Student: A CoA-binding protein from a Gemmatimonadota bacterium has a single tryptophan, and it lies in the site this nanobody is modelled against.

The target is: MGEVHHIAVVGLSRNLEKPARRVPSYLAAKGYDVIPVNPNAERLLGRVSSPNLESVKGTIDLVLIFRPDADAGSLIEQAVHHPEKPAIWLQTGIRSVPEVDAARAEGRTVVQDLCIFRVHRALMD

The starting nanobody is: QVQLQESGGGLVQAGGSLRLSCAASGHTRSLITIGWFRQAPGKEREFVGAINWIDDSPSYADSVKDRFTISRDNAKNTVYLEMNNLKPEDTAVYYCAARNGLGGYFNTPEGYNYWGQGTQVTVSS

Co-folded model of the target and the binder:
């Protein structure tokens, strides 16, 4: 995680009780550049929210996905084709096996069904 | 900052097996991927396989799929390459490599920050 600075969070939630808000809030508090991607909100975490991943410009090191399984495959494909070639992270409970396998076959780093907060805490001990 | 040392190379008859080891030392908590590459005389370094340091998920080149297995022993910071049903065309110097970046491609040499010195594998017919 030491070289990750710019994280596009797809499905960042307005709801303070959901992991889709709490985990990105944790990352922002730790100094990461959390870029919200949510078409249903204008601002999140004090930032202008991008309507989709394609419209995020500049450096992206990681795409963090909080969208349900049904949406995850398309988002993985968008991230694979993003010019910044970010890594892809599907949070706890989110799996997209065909698209994960395809992205890995192209040589892209994909983590699925794992909580980035728990991993970050373990790496920082 | 990270040192890698391969071991386990040698001479083996076609159809035989070898296990290579890659011992990682130094600042290993920042690592994202350990990869195996090989280089035959007069050829470029080619991807063999990799293991994701975060979730231990392996990936393999098509040419070695079903014959080679990558595993990790977290207690020893060691990655293994189990090579079965070896063929003369598997003859090469085998290198382990490590990367601490998430983005880009794990199946190209350019994606890796640290390299071992290599271990010779020779498969006789």
């Amino acid at each position: 995680m030491g070289e990750v600075h710019h994280i596009a969070v797809v499905g960042l939630s307005r709801n303070l009780e959901k992991p889709a808000r709490r985990v990105p809030s944790y990352l922002a508090a730790k100094g990461y550049d959390v870029i919200p991607v949510n078409p249903n909100a204008e601002r999140l975490l004090g930032r202008v929210s991008s309507p989709n991943l394609e419209s995020v410009k500049g450096t992206i090191d990681l795409v963090l996905i909080f969208r349900p399984d049904a949406d995850a495959g398309s988002l993985i494909e968008q991230a694979v084709h993003h010019p910044e070639k970010p890594a892809i992270w599907l949070q706890t409970g989110i799996r997209s096996v065909p698209e994960v396998d395809a992205a890995r076959a192209e040589g892209r780093t994909v983590v699925q069904d794992l909580c980035i907060f728990r991993v970050h805490r373990a790496l920082m001990d | 900052q990270v040192q890698l040392q391969e071991s386990g190379g040698g001479l083996v008859q076609a159809g035989g097996s070898l296990r290579l080891s890659c011992a990682a030392s130094g600042h290993t908590r920042s690592l994202i991927t350990i990869g195996w590459f090989r280089q035959a005389p007069g050829k470029e370094r080619e991807f063999v396989g990799a293991i994701n340091w975060i979730d231990d998920s392996p990936s393999y080149a098509d040419s070695v799929k079903d014959r080679f297995t990558i595993s990790r022993d977290n207690a020893k910071n060691t990655v293994y390459l189990e090579m079965n049903n070896l063929k003369p065309e598997d003859t090469a110097v085998y290198y382990c490599a490590a990367r601490n970046g998430l983005g880009g491609y794990f199946n190209t040499p350019e994606g890796y920050n640290y390299w071992g010195q290599g271990t010779q594998v020779t498969v006789s017919s």

How do they meet?

Tutor: That tryptophan, Trp89, joins target Val111 and Val119 in a hydrophobic patch under Ile54 of the binder's CDR2. Binder Asp55 forms a salt bridge with target Arg104, while Arg29 in CDR1 hydrogen-bonds to the target's C-terminal backbone. CDR3 lies along the target loops around Lys85 and Gly107. Numbering is sequential along each chain, with no antibody scheme. All structures and binding effects here are computed, not measured in a laboratory.

Student: Take the best design so far as the baseline. Is N100Y, in CDR3, stronger, weaker or unchanged?

Tutor: About unchanged, by prediction. Binder Asn100 hydrogen-bonds to target Glu3, whereas tyrosine only rests against it, so that bond seems dispensable. The baseline stays.

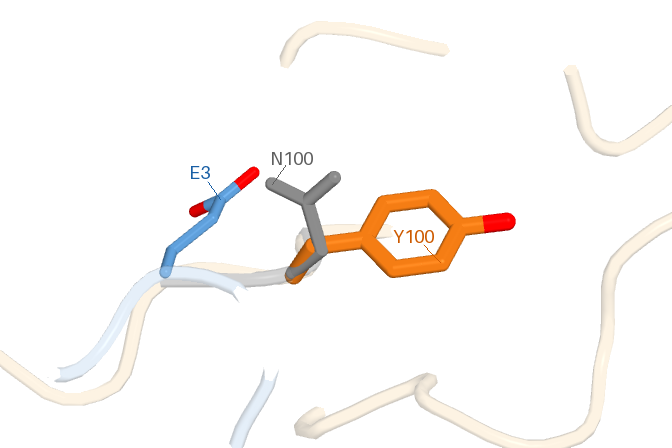
N100Y beside target Glu3, with the old side chain gray, the new one orange and target residues blue. Only one of the repeated predictions is pictured each time, with dashes for its possible hydrogen bonds; some don't hold up in repeat predictions, and the text doesn't count them.

Student: Is F106W, further along CDR3, a gain, a loss or neutral?

Tutor: A predicted loss. Binder Phe106 lies against target Arg104, Gly107, Arg108 and Thr109, with a backbone hydrogen bond to Gly107. Tryptophan keeps all that and adds bonds to the target backbone, while binder Arg29 loses its bond to target Ala122. The larger ring may shift how the binder sits.

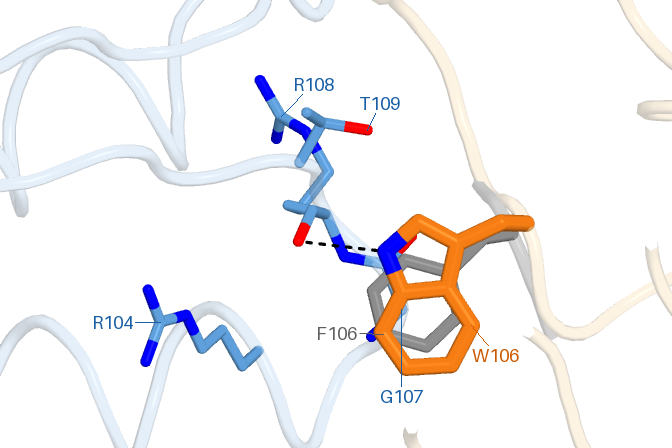
F106W among target Arg104, Gly107, Arg108 and Thr109.

Student: Suppose someone swaps in F106L. Is that an upgrade?

Tutor: No, a modelled downgrade. Leucine holds on to target Gly107 but loses Arg104, Arg108 and Thr109, and the same binder Arg29 bond goes. A flat phenyl ring probably covers this surface better than a short, branched chain.

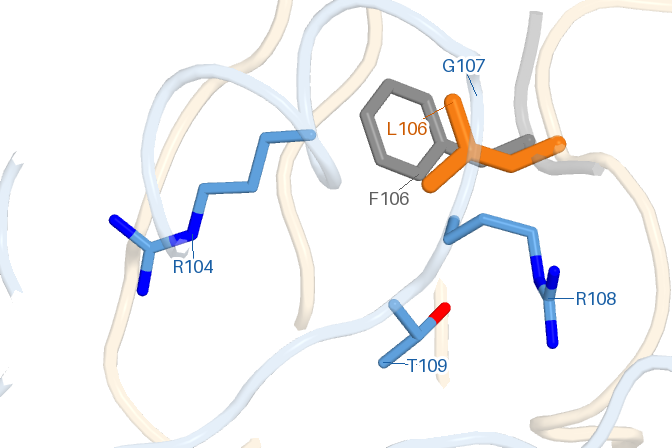
F106L with target Arg104, Gly107, Arg108 and Thr109.

Student: Does combining S57G in CDR2 with N100D, L102Y and G104R in CDR3 improve on the baseline?

Tutor: No, predicted binding is far worse, and the variant has no reliable placement from which to read new contacts. In the baseline, binder Leu102 nestles against target Val4 and Ala87, and binder Gly104 pairs backbones with target Lys85. Larger residues might crowd those spots, and binder Asp100 might repel target Glu3, but no single mutation can be blamed.

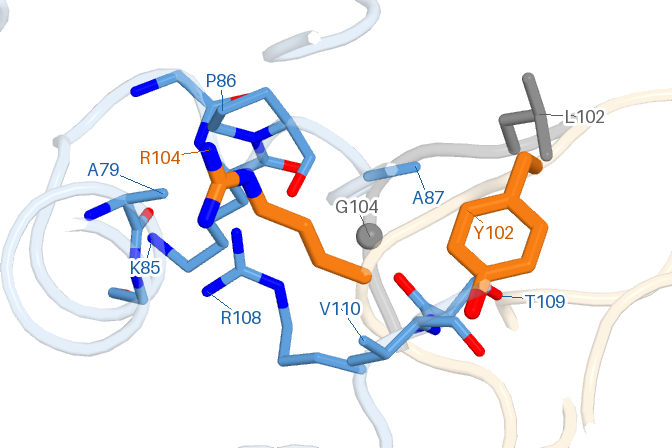
L102Y and G104R laid onto the baseline's pose, near target Lys85, Ala87 and Thr109.

Student: Would N100H with F106W outcompete the baseline?

Tutor: No, it is expected to lose. Histidine touches target Glu3 without asparagine's hydrogen bond, and tryptophan repeats its earlier contacts. Binder Arg29 loses its bonds to target Ala122 and Leu123, and binder Ile54 leaves target Val119. F106W is unfavorable alone, so histidine need not be responsible.

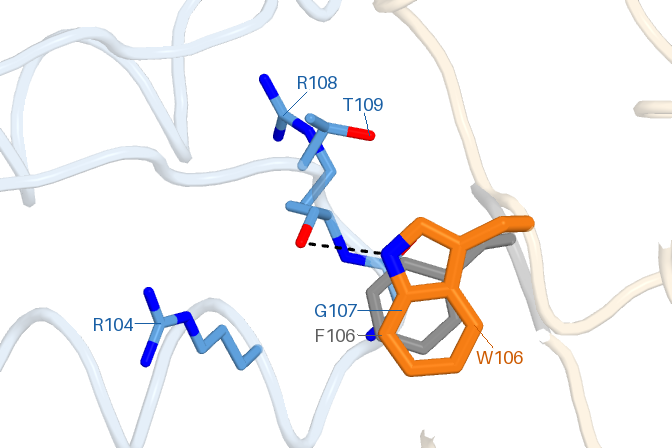
F106W in the double variant, beside target Arg104 and Gly107 to Thr109.

Student: Does Y105W, in CDR3, strengthen or weaken the complex?

Tutor: It weakens the modelled complex. Binder Tyr105 lies across target Lys85, Glu106, Gly107 and Arg108, and tryptophan keeps all but Glu106. Its double ring may be too bulky to settle between the two target loops.

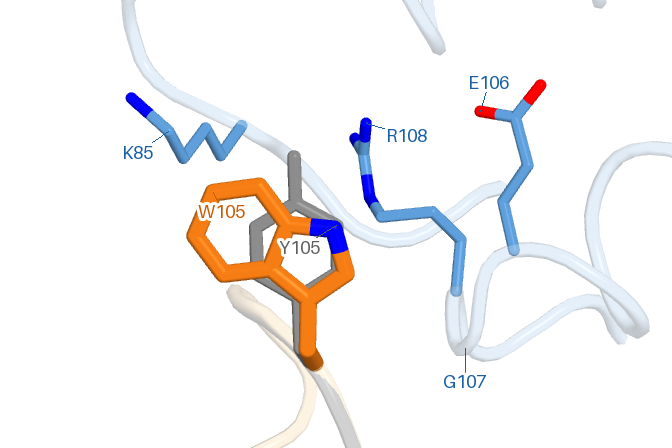
Y105W with target Lys85, Glu106, Gly107 and Arg108.

Student: Where does S57W with G103V belong: stronger, weaker or no change?

Tutor: No real change is predicted. Binder Ser57 and Gly103 only graze the target, whereas tryptophan leans on target Arg104 and valine on target Asp61 and Lys85. Hydrogen bonds from binder Arg29 to target Ala122 and binder Leu102 to target Thr109 disappear, perhaps offsetting the added packing.

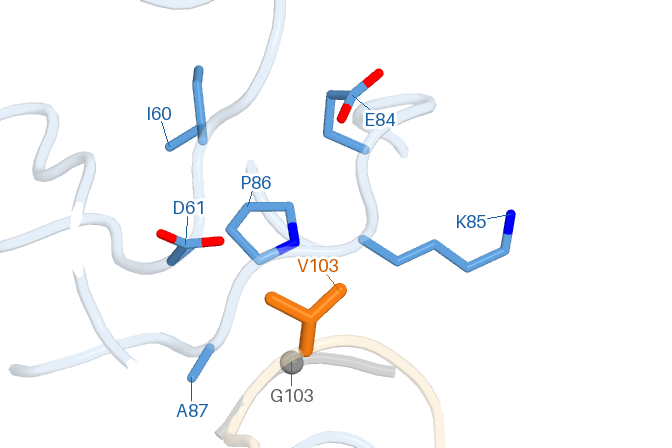
G103V near target Asp61, Glu84 and Lys85.

Student: How would you label N52L, in CDR2, with G103N?

Tutor: Neutral for computed binding. Leucine turns a glancing contact with target Thr109 into packing, and the new asparagine reaches target Asp61. Binder Leu102 also settles against Thr109, but binder Ile54 loses target Val111, and Arg29 again loses a bond. Contacts seem merely to be traded.

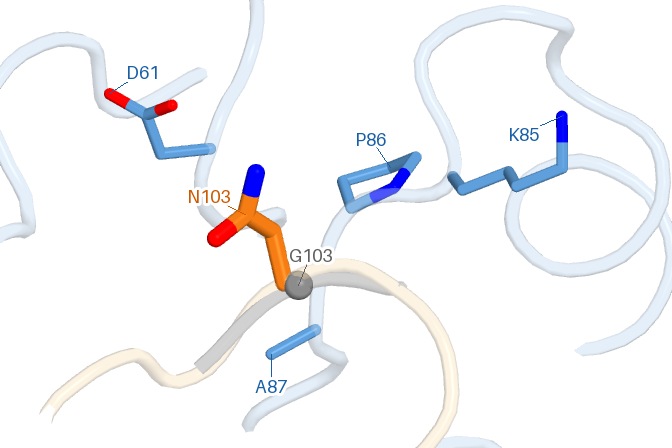
G103N near target Asp61, Lys85, Pro86 and Ala87.

Student: Would swapping in G101S, in CDR3, help?

Tutor: No, the prediction is a wash. Glycine and serine both just brush target Glu3, so the added hydroxyl apparently finds no useful partner.

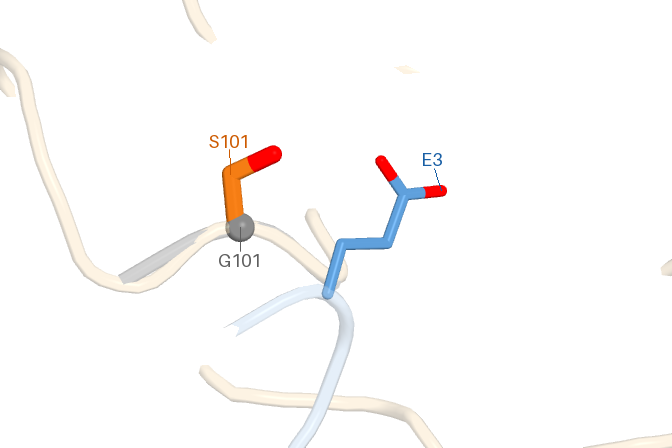
G101S beside target Glu3.

Student: Is G101Q with G103M an upgrade over the baseline?

Tutor: No, it is a predicted sideways move. Glutamine reaches target Glu3 and methionine target Asp61, which the glycines hardly touch, while binder Arg29 loses its bond to target Leu123. Laying uncharged side chains against these acids seems to earn little.

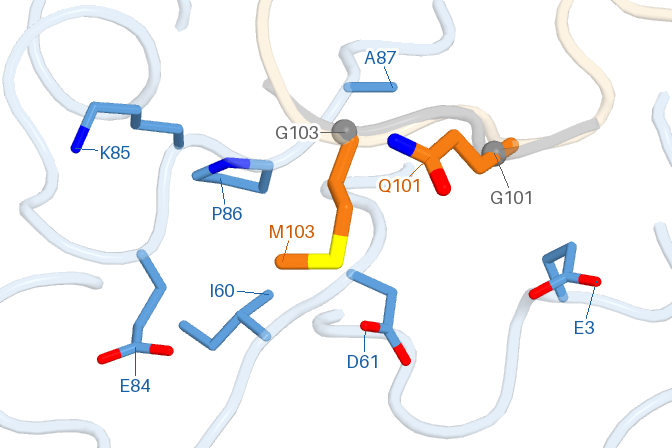
G101Q and G103M near target Glu3, Asp61 and Glu84.

Student: Would the D55F variant beat the baseline to the target?

Tutor: No, it would probably lose, going by the prediction. Binder Asp55's salt bridge with target Arg104 gives way to a ring resting on target Val111. Binder Ile54 exchanges target Trp89 for Leu123, and binder Arg29 loses two bonds. Hydrophobic contact apparently cannot replace the charge pair here.

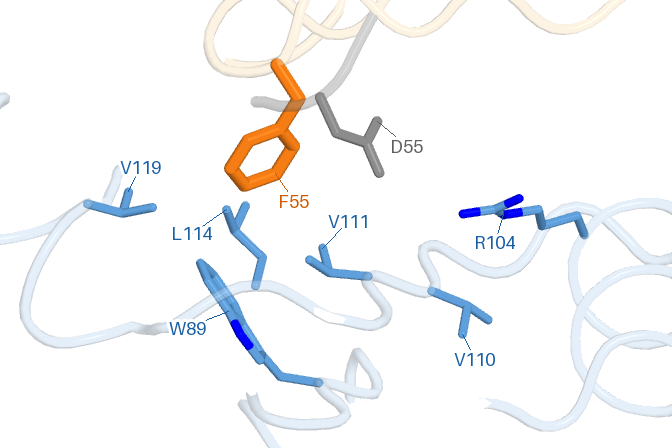
D55F among target Trp89, Arg104, Val111 and Val119.

Student: Do Y105K and F106I together strengthen the complex or weaken it?

Tutor: They greatly weaken predicted binding. Of tyrosine's packing partners, lysine keeps only target Lys85, though it bonds to the backbone of target Glu106. Isoleucine keeps only target Gly107. Binder Ser57 gains a hydrogen bond, while binder Arg29 and Asn107 each lose one. Uncovering so much of the target loop is a likely cause, but the mutations' shares are unknown.

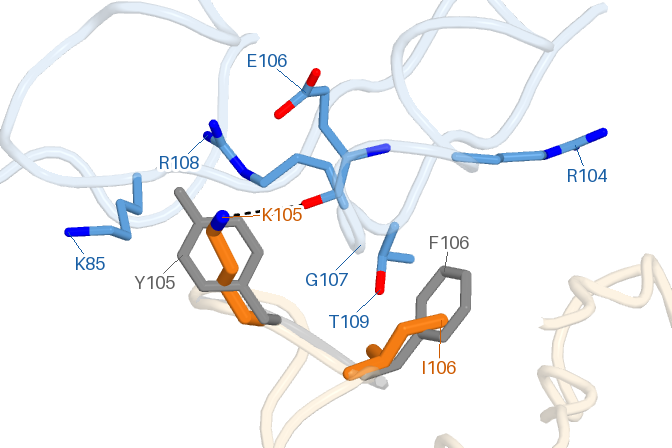
Y105K and F106I with target Lys85, Arg104 and Glu106 to Thr109.

Student: Is the G103K variant a stronger binder, a weaker one or the same?

Tutor: Stronger, by prediction, and it becomes the baseline. Where glycine scarcely meets the target, lysine forms salt bridges with both Asp61 and Glu84, although binder Leu102 loses its bond to target Thr109. Valine, asparagine and methionine all reach Asp61 in variants that make no headway, which suggests that the positive charge is what counts.

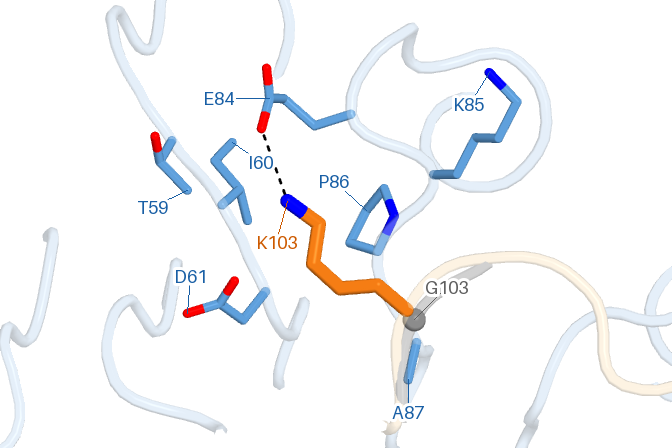
G103K with target Asp61, Glu84, Lys85 and Pro86.

Student: On top of G103K, take I32T in CDR1 with N100V, G101A and Y105F. Gain, loss or neutral?

Tutor: A computed gain, and all four carry forward. Binder positions 32, 100 and 101 make at most faint contact before and after. Phenylalanine, lacking tyrosine's hydroxyl, drops target Glu106 but keeps Lys85, Gly107 and Arg108. Binder Leu102 regains its bond to target Thr109, and binder Lys103 trades packing on target Glu84 for bonds to the backbones of Ile60 and Glu84. CDR3 may sit better, though no one mutation can take the credit.

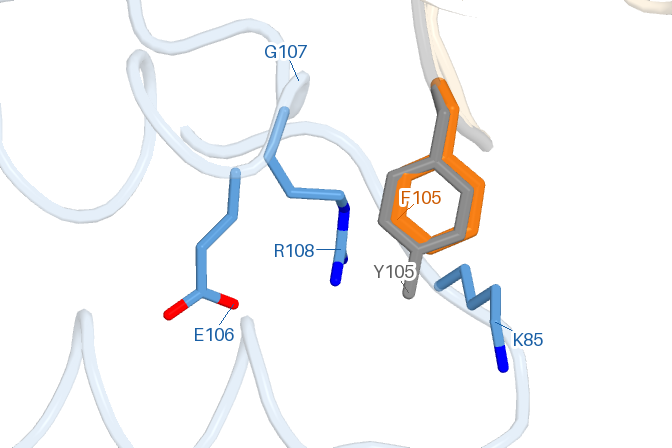
Y105F with target Lys85, Glu106, Gly107 and Arg108.

Student: Suppose S57D, V100M, G104D and F105Y go in next. An upgrade?

Tutor: No, a predicted downgrade, so none is kept. Binder Asp57 makes a salt bridge with target Arg104, which serine only grazes, but binder Asp55 loses its own. Methionine adds packing and a backbone bond with target Glu3, and tyrosine regains target Glu106. Binder Asp104 keeps glycine's backbone bond to target Lys85, yet may bring negative charge too near target Glu84. That repulsion and the displaced bridge are both possible causes.

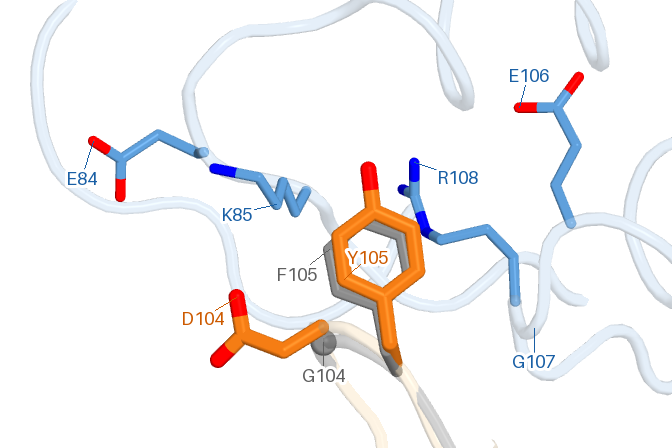
G104D and F105Y near target Glu84, Lys85 and Glu106 to Arg108.

Student: Is W53L, in CDR2, with F105L an upgrade over the baseline?

Tutor: Yes, a modelled upgrade, and both are kept. Neither residue at binder position 53 touches the target consistently, and binder Leu105 meets target Lys85, Gly107 and Arg108, as phenylalanine does. Binder Leu102 gains packing and a backbone bond with target Gly2, while binder Ile54 loses target Val111 and binder Lys103 its bond to target Glu84's backbone. These contacts don't clearly explain the gain.

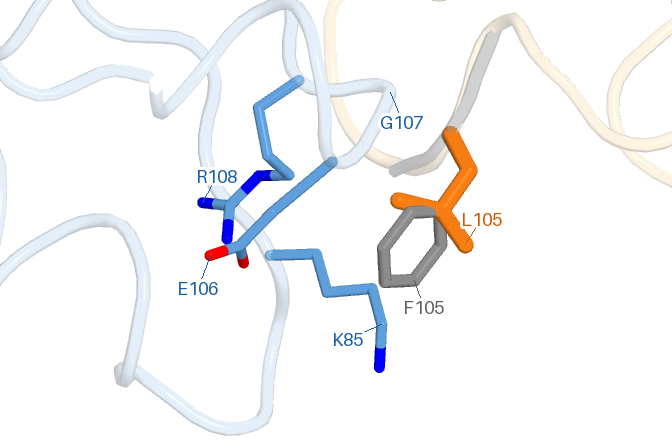
F105L with target Lys85, Glu106, Gly107 and Arg108.

Student: Which design is best overall?

Tutor: This one, carrying I32T, W53L, N100V, G101A, G103K and Y105L relative to the start. Its predicted binding is far better than the starting design's, and its interface is modelled with confidence.

Its sequence is: QVQLQESGGGLVQAGGSLRLSCAASGHTRSLTTIGWFRQAPGKEREFVGAINLIDDSPSYADSVKDRFTISRDNAKNTVYLEMNNLKPEDTAVYYCAARVALKGLFNTPEGYNYWGQGTQVTVSS

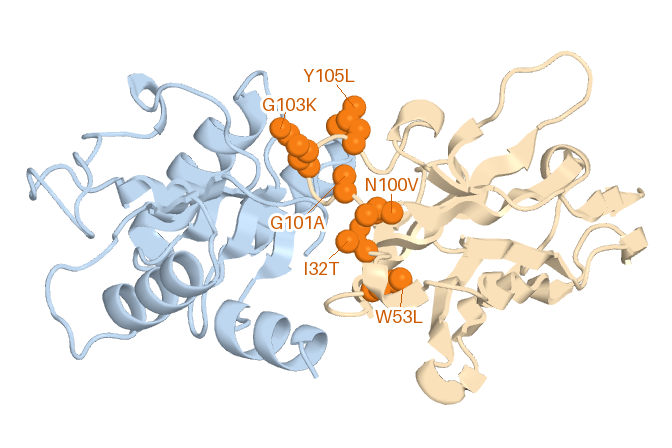
The whole final complex, with the target pale blue, the binder pale orange and side chains that differ from the start as orange spheres.

Student: So what does this target want from a binder?

Tutor: The predictions favor lysine at binder position 103, bridging target Asp61 and Glu84, aspartate at binder 55, facing target Arg104, and phenylalanine at binder 106, covering the target's Gly107 loop. Single mutations support each. At binder 105 they favor a moderately sized hydrophobic residue, leucine or phenylalanine, though that evidence comes from combined mutations. Every improved variant also keeps binder Ile54 on target Trp89, binder Leu102 beside target Val4, and binder Gly104 against the backbone of target Lys85.

On the binder, they disfavor tryptophan at 105 or 106, a branched aliphatic chain at 106, and trading the Asp55 salt bridge for a ring. Less certainly, they argue against a bulkier residue at 102 or a charged one at 104.